# A nanobody against a minor capsid protein

The target is the minor capsid protein from the Terrabacteria group.

Target sequence: MSGIRPIPKRLLIHSVEYEEYIQDDRWGDSFAPPVTIEFVRMEPATAMNRNTTREEVVAQHVLFIDRVFSKPFVQMKEKSKVTFQGKEYEVHKVNVHYTFGPDPHHYEVELV

Starting nanobody, numbered sequentially along the chain: QVQLVESGGGLVQPGGSLRLSCAASGFTISDYLTTWVRQAPGKGPEWIAVIASETNIWRTDSTKGRFTISRDNAKNTLYLQMTSLKPEDTALYYCAKLSHLFDDDDGNYRGPGTQVTVSS

All structures and binding effects here are predicted by computer rather than measured in a laboratory.

## The CDR2 and CDR3 loops

Q: Binder Asn56 rests against target Thr36 and hydrogen-bonds to its backbone, while binder Trp58 lies on target Pro33 and Pro34. How would you describe the impact of Asn56Thr/Trp58Leu?

A: Strongly negative, most likely, so the starting sequence remains the working design. No reliable binding arrangement emerges. Losing an aromatic ring against two prolines may matter, but this candidate cannot separate the swaps.

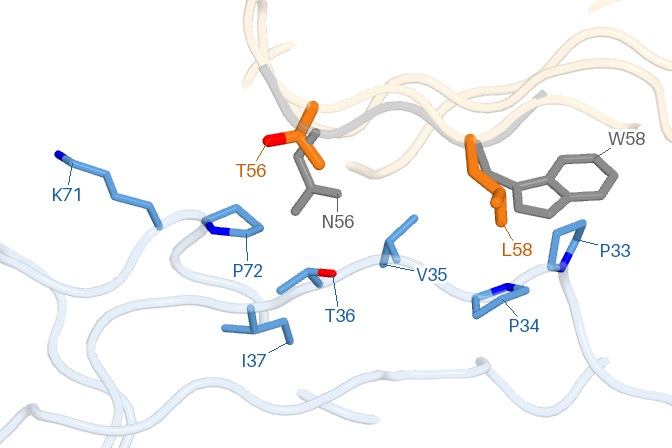
Asn56Thr/Trp58Leu overlaid on the earlier pose near target Pro33, Pro34 and Thr36, with old side chains gray, new ones orange and target residues blue. Each close-up shows one of several predicted models, with close polar atoms joined by dashes; the text counts only contacts that most of the models share.

Q: In CDR3, Phe102 has no steady partner, and Asp103 grazes target Gln23 and Lys77. Is Phe102Gly/Asp103Asn good or bad news?

A: Good news: predicted binding rises, and both swaps enter the working design. The Gly102 backbone hydrogen-bonds to target Tyr107, and Asn103 brushes target Gln75. Binder Tyr94 and Ser99 gain hydrogen bonds to target Trp27 and Glu20, respectively. Shedding bulk, charge or both may let the loop settle.

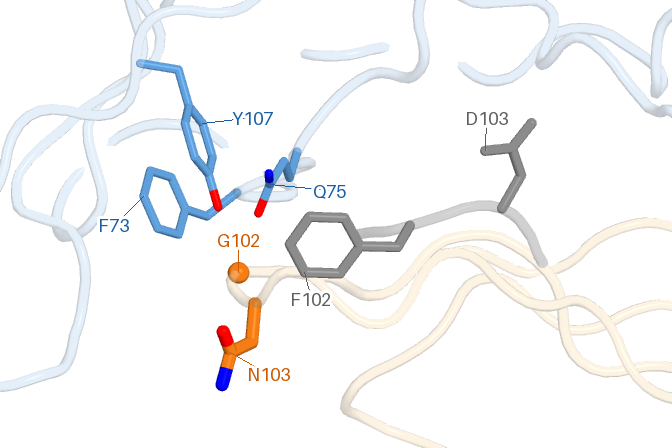
Phe102Gly/Asp103Asn near target Phe73, Gln75 and Tyr107, with the old binder overlaid on the new pose.

Q: Val50 in CDR2 nestles against target Pro33 and Val35. Would Val50Trp make binding worse or better?

A: Far worse, by prediction, so valine stays. The candidate cannot be placed with confidence, perhaps because tryptophan overfills a space suited to a small hydrophobic group.

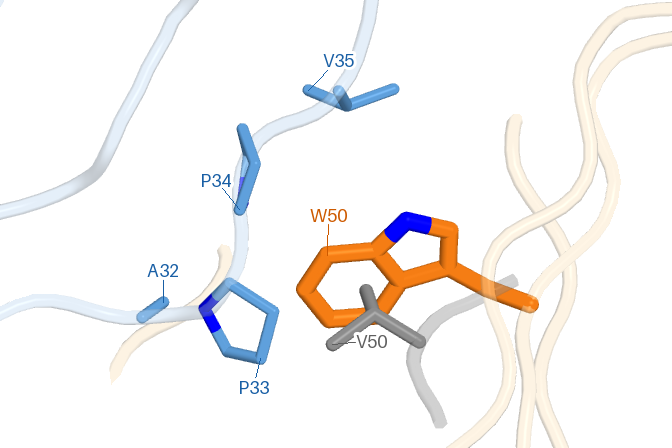
Val50Trp beside target Ala32, Pro33, Pro34 and Val35.

Q: Binder Val50 meets target Pro33 and Val35, and Leu101 in CDR3 leans on target Phe73. What happens to affinity with Val50Phe/Leu101Val?

A: Computed affinity falls steeply, and neither swap is kept. There is no dependable pose to inspect. Another aromatic ring at position 50 suggests crowding again, though shortening Leu101 could also contribute.

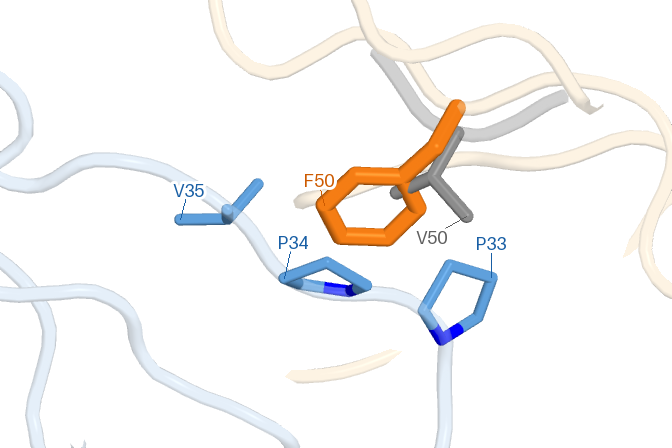
Val50Phe beside target Pro33, Pro34 and Val35.

## Around target Tyr18 and Glu20

Q: Leu33 in CDR1 touches target Tyr18 and Val35, while Ser99 in CDR3 hydrogen-bonds to target Glu20 through both backbone and side chain. What is the impact of Leu33Gln/Ser99Pro?

A: Very negative, most likely, and the pair is dropped. No trustworthy complex results. Glutamine brings polarity to a hydrophobic patch, and proline lacks both of serine's hydrogen-bond donors, so either could be responsible.

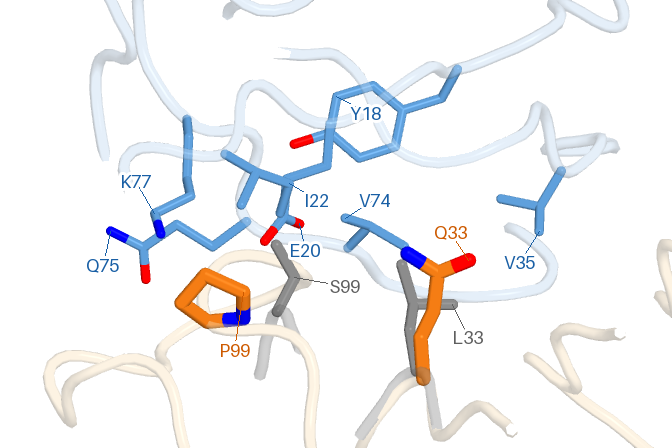
Leu33Gln/Ser99Pro overlaid on the earlier pose near target Tyr18, Glu20 and Val35.

Q: Binder Asn56 bonds to the backbone of target Thr36, and binder Ser99 to target Glu20. What sort of news is Asn56Trp/Ser99Asn?

A: Bad news: modelled binding suffers greatly, and the working design stands. The binder's placement becomes uncertain. Both swaps enlarge a hydrogen-bonding residue, which may disturb either site.

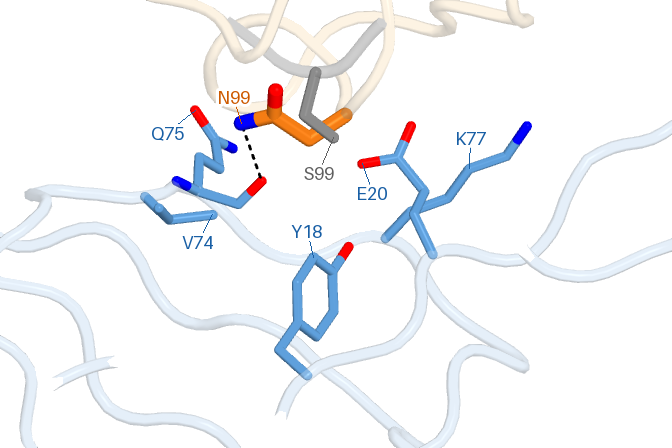
Ser99Asn near target Tyr18, Glu20 and Gln75.

## CDR2 and the target's prolines

Q: Binder Ser53 makes no lasting target contact. Would Ser53Asp make binding worse or better?

A: Worse, as computed, so serine stays. Aspartate finds no partner either, and the contacts do not explain the loss.

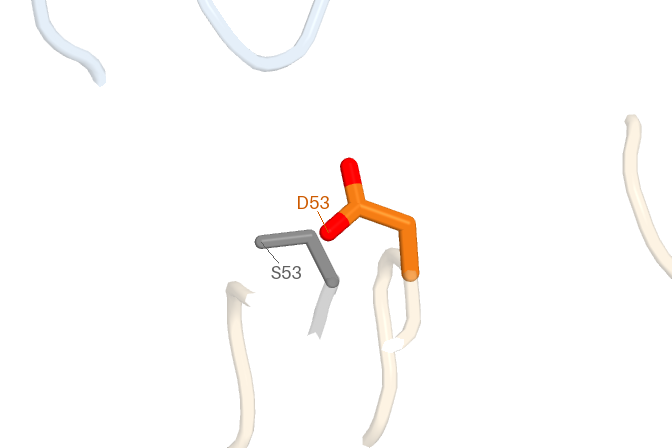
Ser53Asp, with no target residue close enough to be drawn.

Q: Binder Trp58 covers target Pro33 and Pro34. What happens to affinity with Trp58Arg?

A: Predicted affinity falls, and tryptophan is retained. Arg58 keeps contact with target Pro34, forms a salt bridge with target Glu17 and hydrogen-bonds to target Thr36. Binder Tyr94 shifts its hydrogen bond from target Trp27 to Arg26, while binder Leu98 and Arg110 gain contact with target Ile22 and Trp27, respectively. These additions apparently cannot replace a broad ring spanning both prolines.

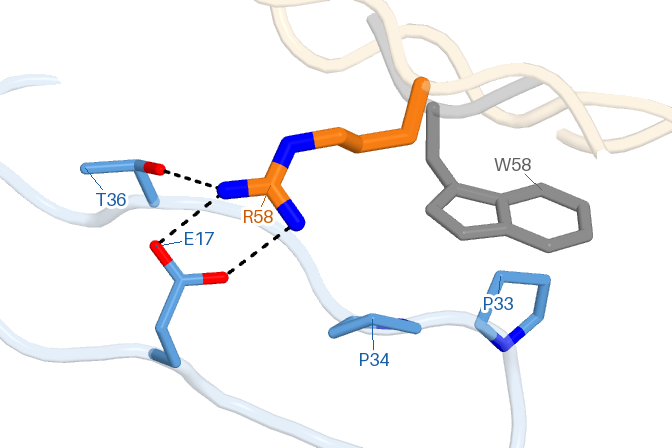
Trp58Arg among target Glu17, Pro33, Pro34 and Thr36.

Q: Binder Val50 sits on target Pro33 and Val35, and binder Ala52 on target Pro72. How would you describe the impact of Val50Met/Ala52Trp?

A: Negative, most likely, so both are discarded. The candidate has no convincing pose. Added bulk at either position may hold CDR2 away from the target.

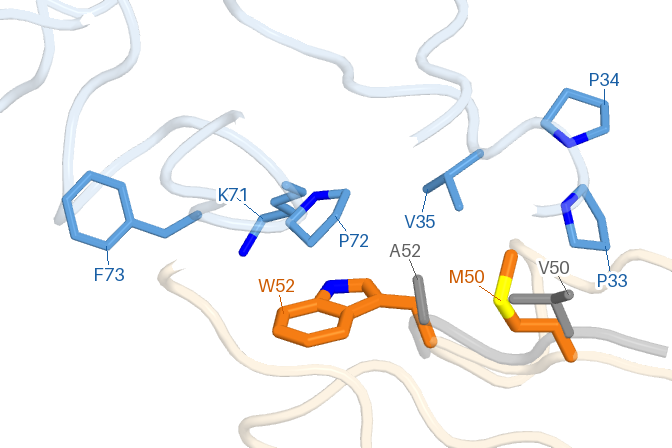
Val50Met/Ala52Trp near target Pro33, Val35 and Pro72.

Q: With binder Trp58 lying across target Pro33 and Pro34, is Trp58Leu alone good or bad news?

A: Bad news: binding is expected to weaken, and the swap is left out. Leucine reaches only Pro34, probably covering too little surface. Binder Tyr94 again trades target Trp27 for Arg26, and binder Arg110 gains contact with target Trp27 and a salt bridge with target Asp25. The first candidate's larger drop hints that Asn56Thr also hurt, although its CDR3 differed.

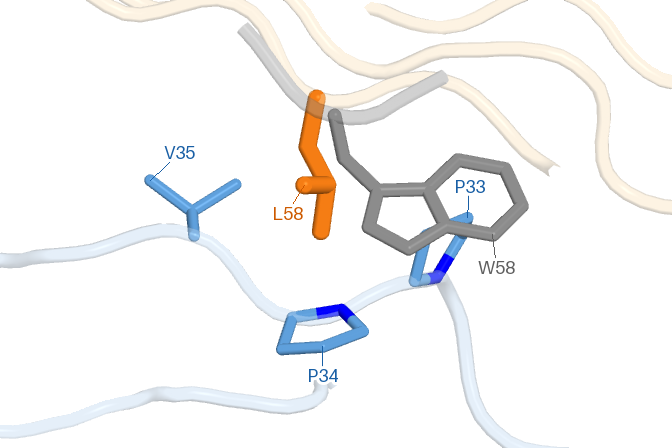
Trp58Leu beside target Pro33, Pro34 and Val35.

Q: Binder Trp58 contacts the same two prolines, while Asp104 in CDR3 has no steady partner. Would Trp58Ile/Asp104Gln make binding worse or better?

A: Worse, by prediction, so neither carries forward. Ile58 touches target Val35 instead of the prolines, and Gln104 remains unengaged. At target Trp27, binder Arg110 gains contact and binder Tyr94 loses its hydrogen bond. The result fits a preference for tryptophan at 58, though Asp104Gln may share the blame.

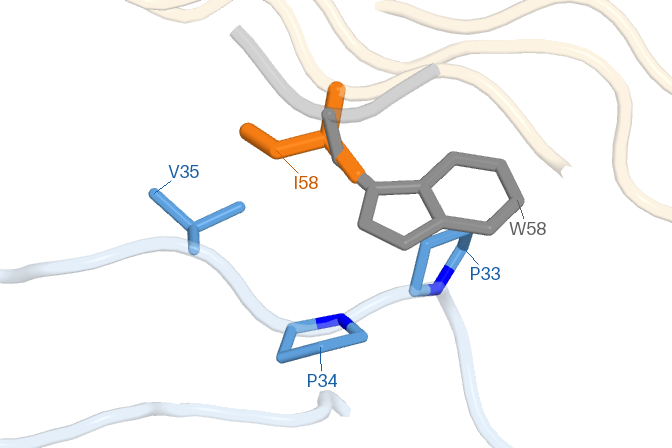
Trp58Ile beside target Pro33, Pro34 and Val35.

## CDR3 and its neighbouring loops

Q: Binder Leu33 rests on target Tyr18 and Val35, and the backbone of binder Gly102 bonds to target Tyr107. What happens to affinity with Leu33Met/Gly102Ala?

A: Computed affinity rises, and both swaps join the working design. Met33 keeps the same partners, while Ala102 only skims target Phe73, Gln75 and Tyr107. Binder Tyr94 loses its hydrogen bond to target Trp27. These contacts do not account for the gain; methionine may fit more snugly, or alanine may steady the loop.

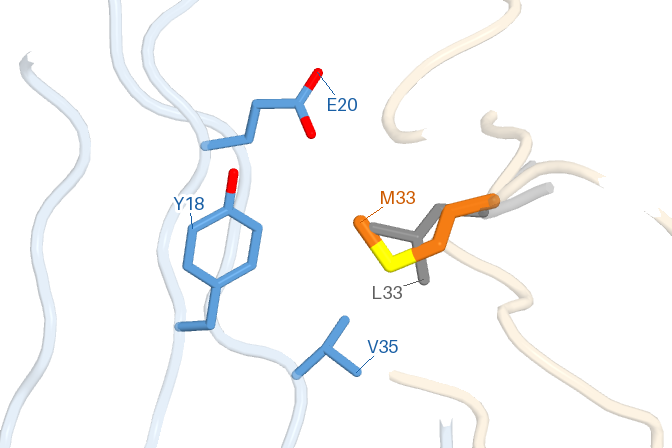
Leu33Met near target Tyr18, Glu20 and Val35.

Q: Binder Ser99 holds target Glu20 through its backbone and hydroxyl. What is the impact of Ser99Ala?

A: Negative, most likely, so serine remains. Alanine preserves only the backbone bond, suggesting that a hydroxyl donating to the glutamate's carboxylate adds useful grip.

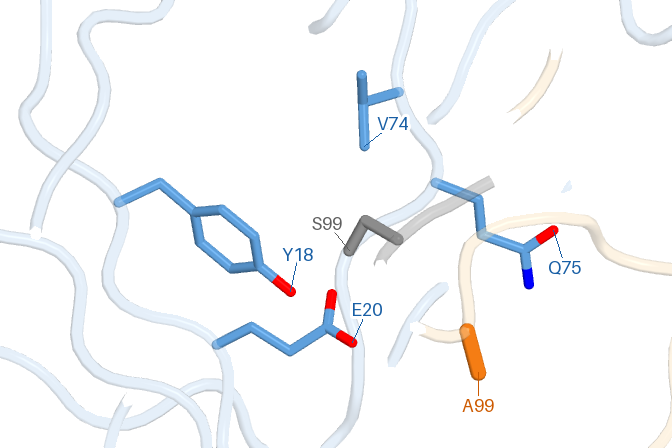
Ser99Ala near target Tyr18, Glu20, Val74 and Gln75.

Q: Binder Asn103 lightly touches the target's Gln75 and Asp103. What sort of news is Asn103Asp?

A: Bad news: predicted binding suffers, and asparagine is kept. The aspartate makes no steady contact, possibly because the target's own Asp103 repels it. Removing this charge may therefore explain part of the second candidate's gain.

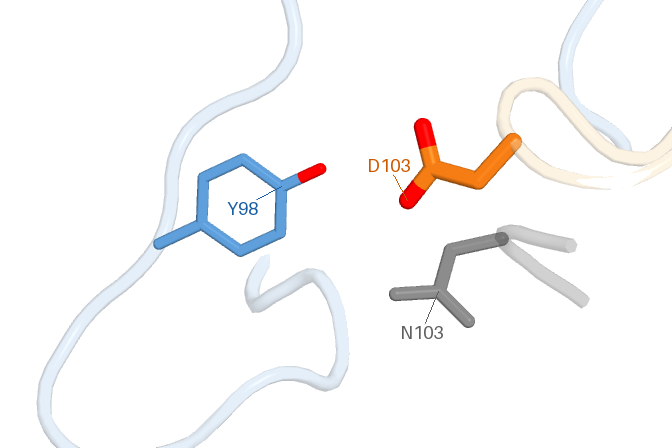
Asn103Asp near target Tyr98, with the old binder overlaid on the new pose.

Q: Ala52 in CDR2 grazes target Val35 and Pro72, and Asn108 in CDR3 brushes target Glu20, Ile22 and Lys77. Would Ala52Asn/Asn108Glu make binding worse or better?

A: Much worse, as modelled, so the working design is unchanged. Asn52 presses against target Pro72, and Glu108 has no lasting partner. A polar group against proline, or added negative charge near target Glu20, could be costly, but neither swap is tested alone.

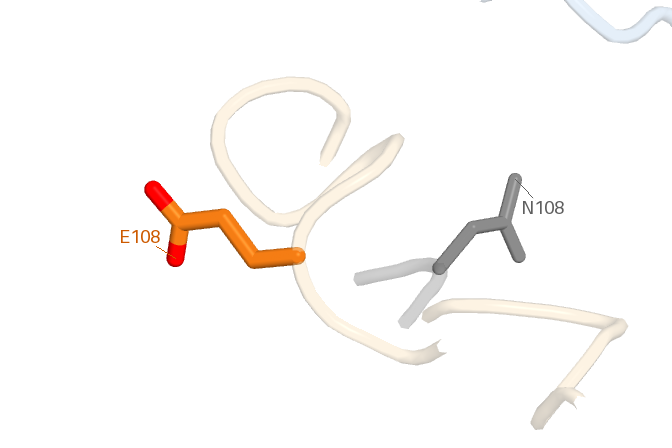
Asn108Glu, with the old binder overlaid on the new pose and no target residue near enough to draw.

Q: His100 in CDR3 makes a backbone-to-backbone hydrogen bond with target Gln75. What happens to affinity with His100Gly?

A: Predicted affinity rises sharply, and the swap is adopted. Glycine keeps the backbone bond. Binder Met33, Ala52 and Leu101 gain close contact with target Val74, Pro72 and Phe73, respectively, although binder Trp47 loses touch with target Trp27. Glycine's small size and flexibility probably let the loops seat more closely.

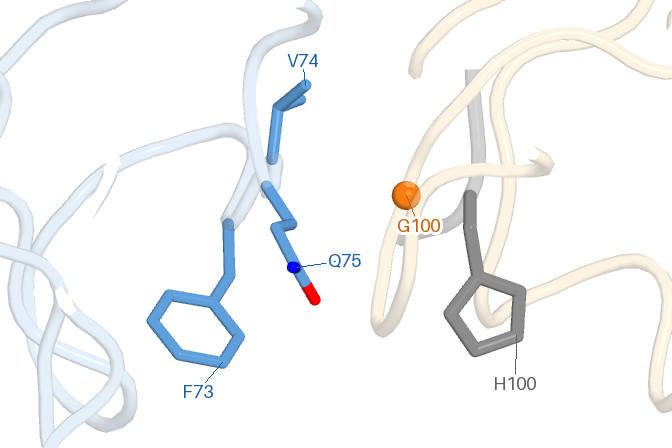
His100Gly beside target Phe73, Val74 and Gln75.

## The whole interface

The best design overall carries Leu33Met/His100Gly/Phe102Ala/Asp103Asn. It is predicted to bind far better than the start, with a confidently modelled interface.

Final sequence: QVQLVESGGGLVQPGGSLRLSCAASGFTISDYMTTWVRQAPGKGPEWIAVIASETNIWRTDSTKGRFTISRDNAKNTLYLQMTSLKPEDTALYYCAKLSGLANDDDGNYRGPGTQVTVSS

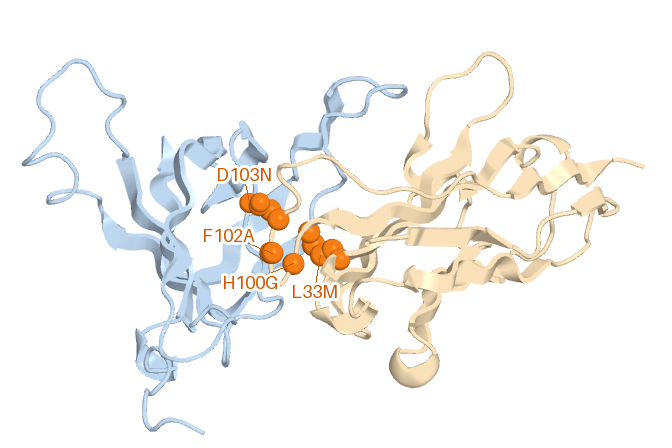
The final complex, with the target pale blue, the binder pale orange and side chains that differ from the start as orange spheres.

The predictions favor hydrophobic cover over target Tyr18 and Pro33 to Val35: compact valine at binder position 50, broad tryptophan at 58 and a nonpolar residue such as methionine at 33. They also favor keeping binder Ala52 against target Pro72 and binder Asn56 bonded to target Thr36, although positions 33, 52 and 56 change only in paired swaps. Framework residues Val37, Pro45, Tyr94 and Arg110 surround target Trp27, and binder Trp47 covers target Ile22 and Phe31 to Pro33; none of these is varied.

In CDR3, the predictions favor serine's hydroxyl at 99 for target Glu20, glycine at 100 beside target Gln75 and neutral asparagine at 103. With less direct support, they favor leucine at 101 against target Phe73 and a small residue at 102. They argue against bulk at 50, replacing the ring at 58, losing the hydrogen bonds at 99, and aspartate at 53 or 103.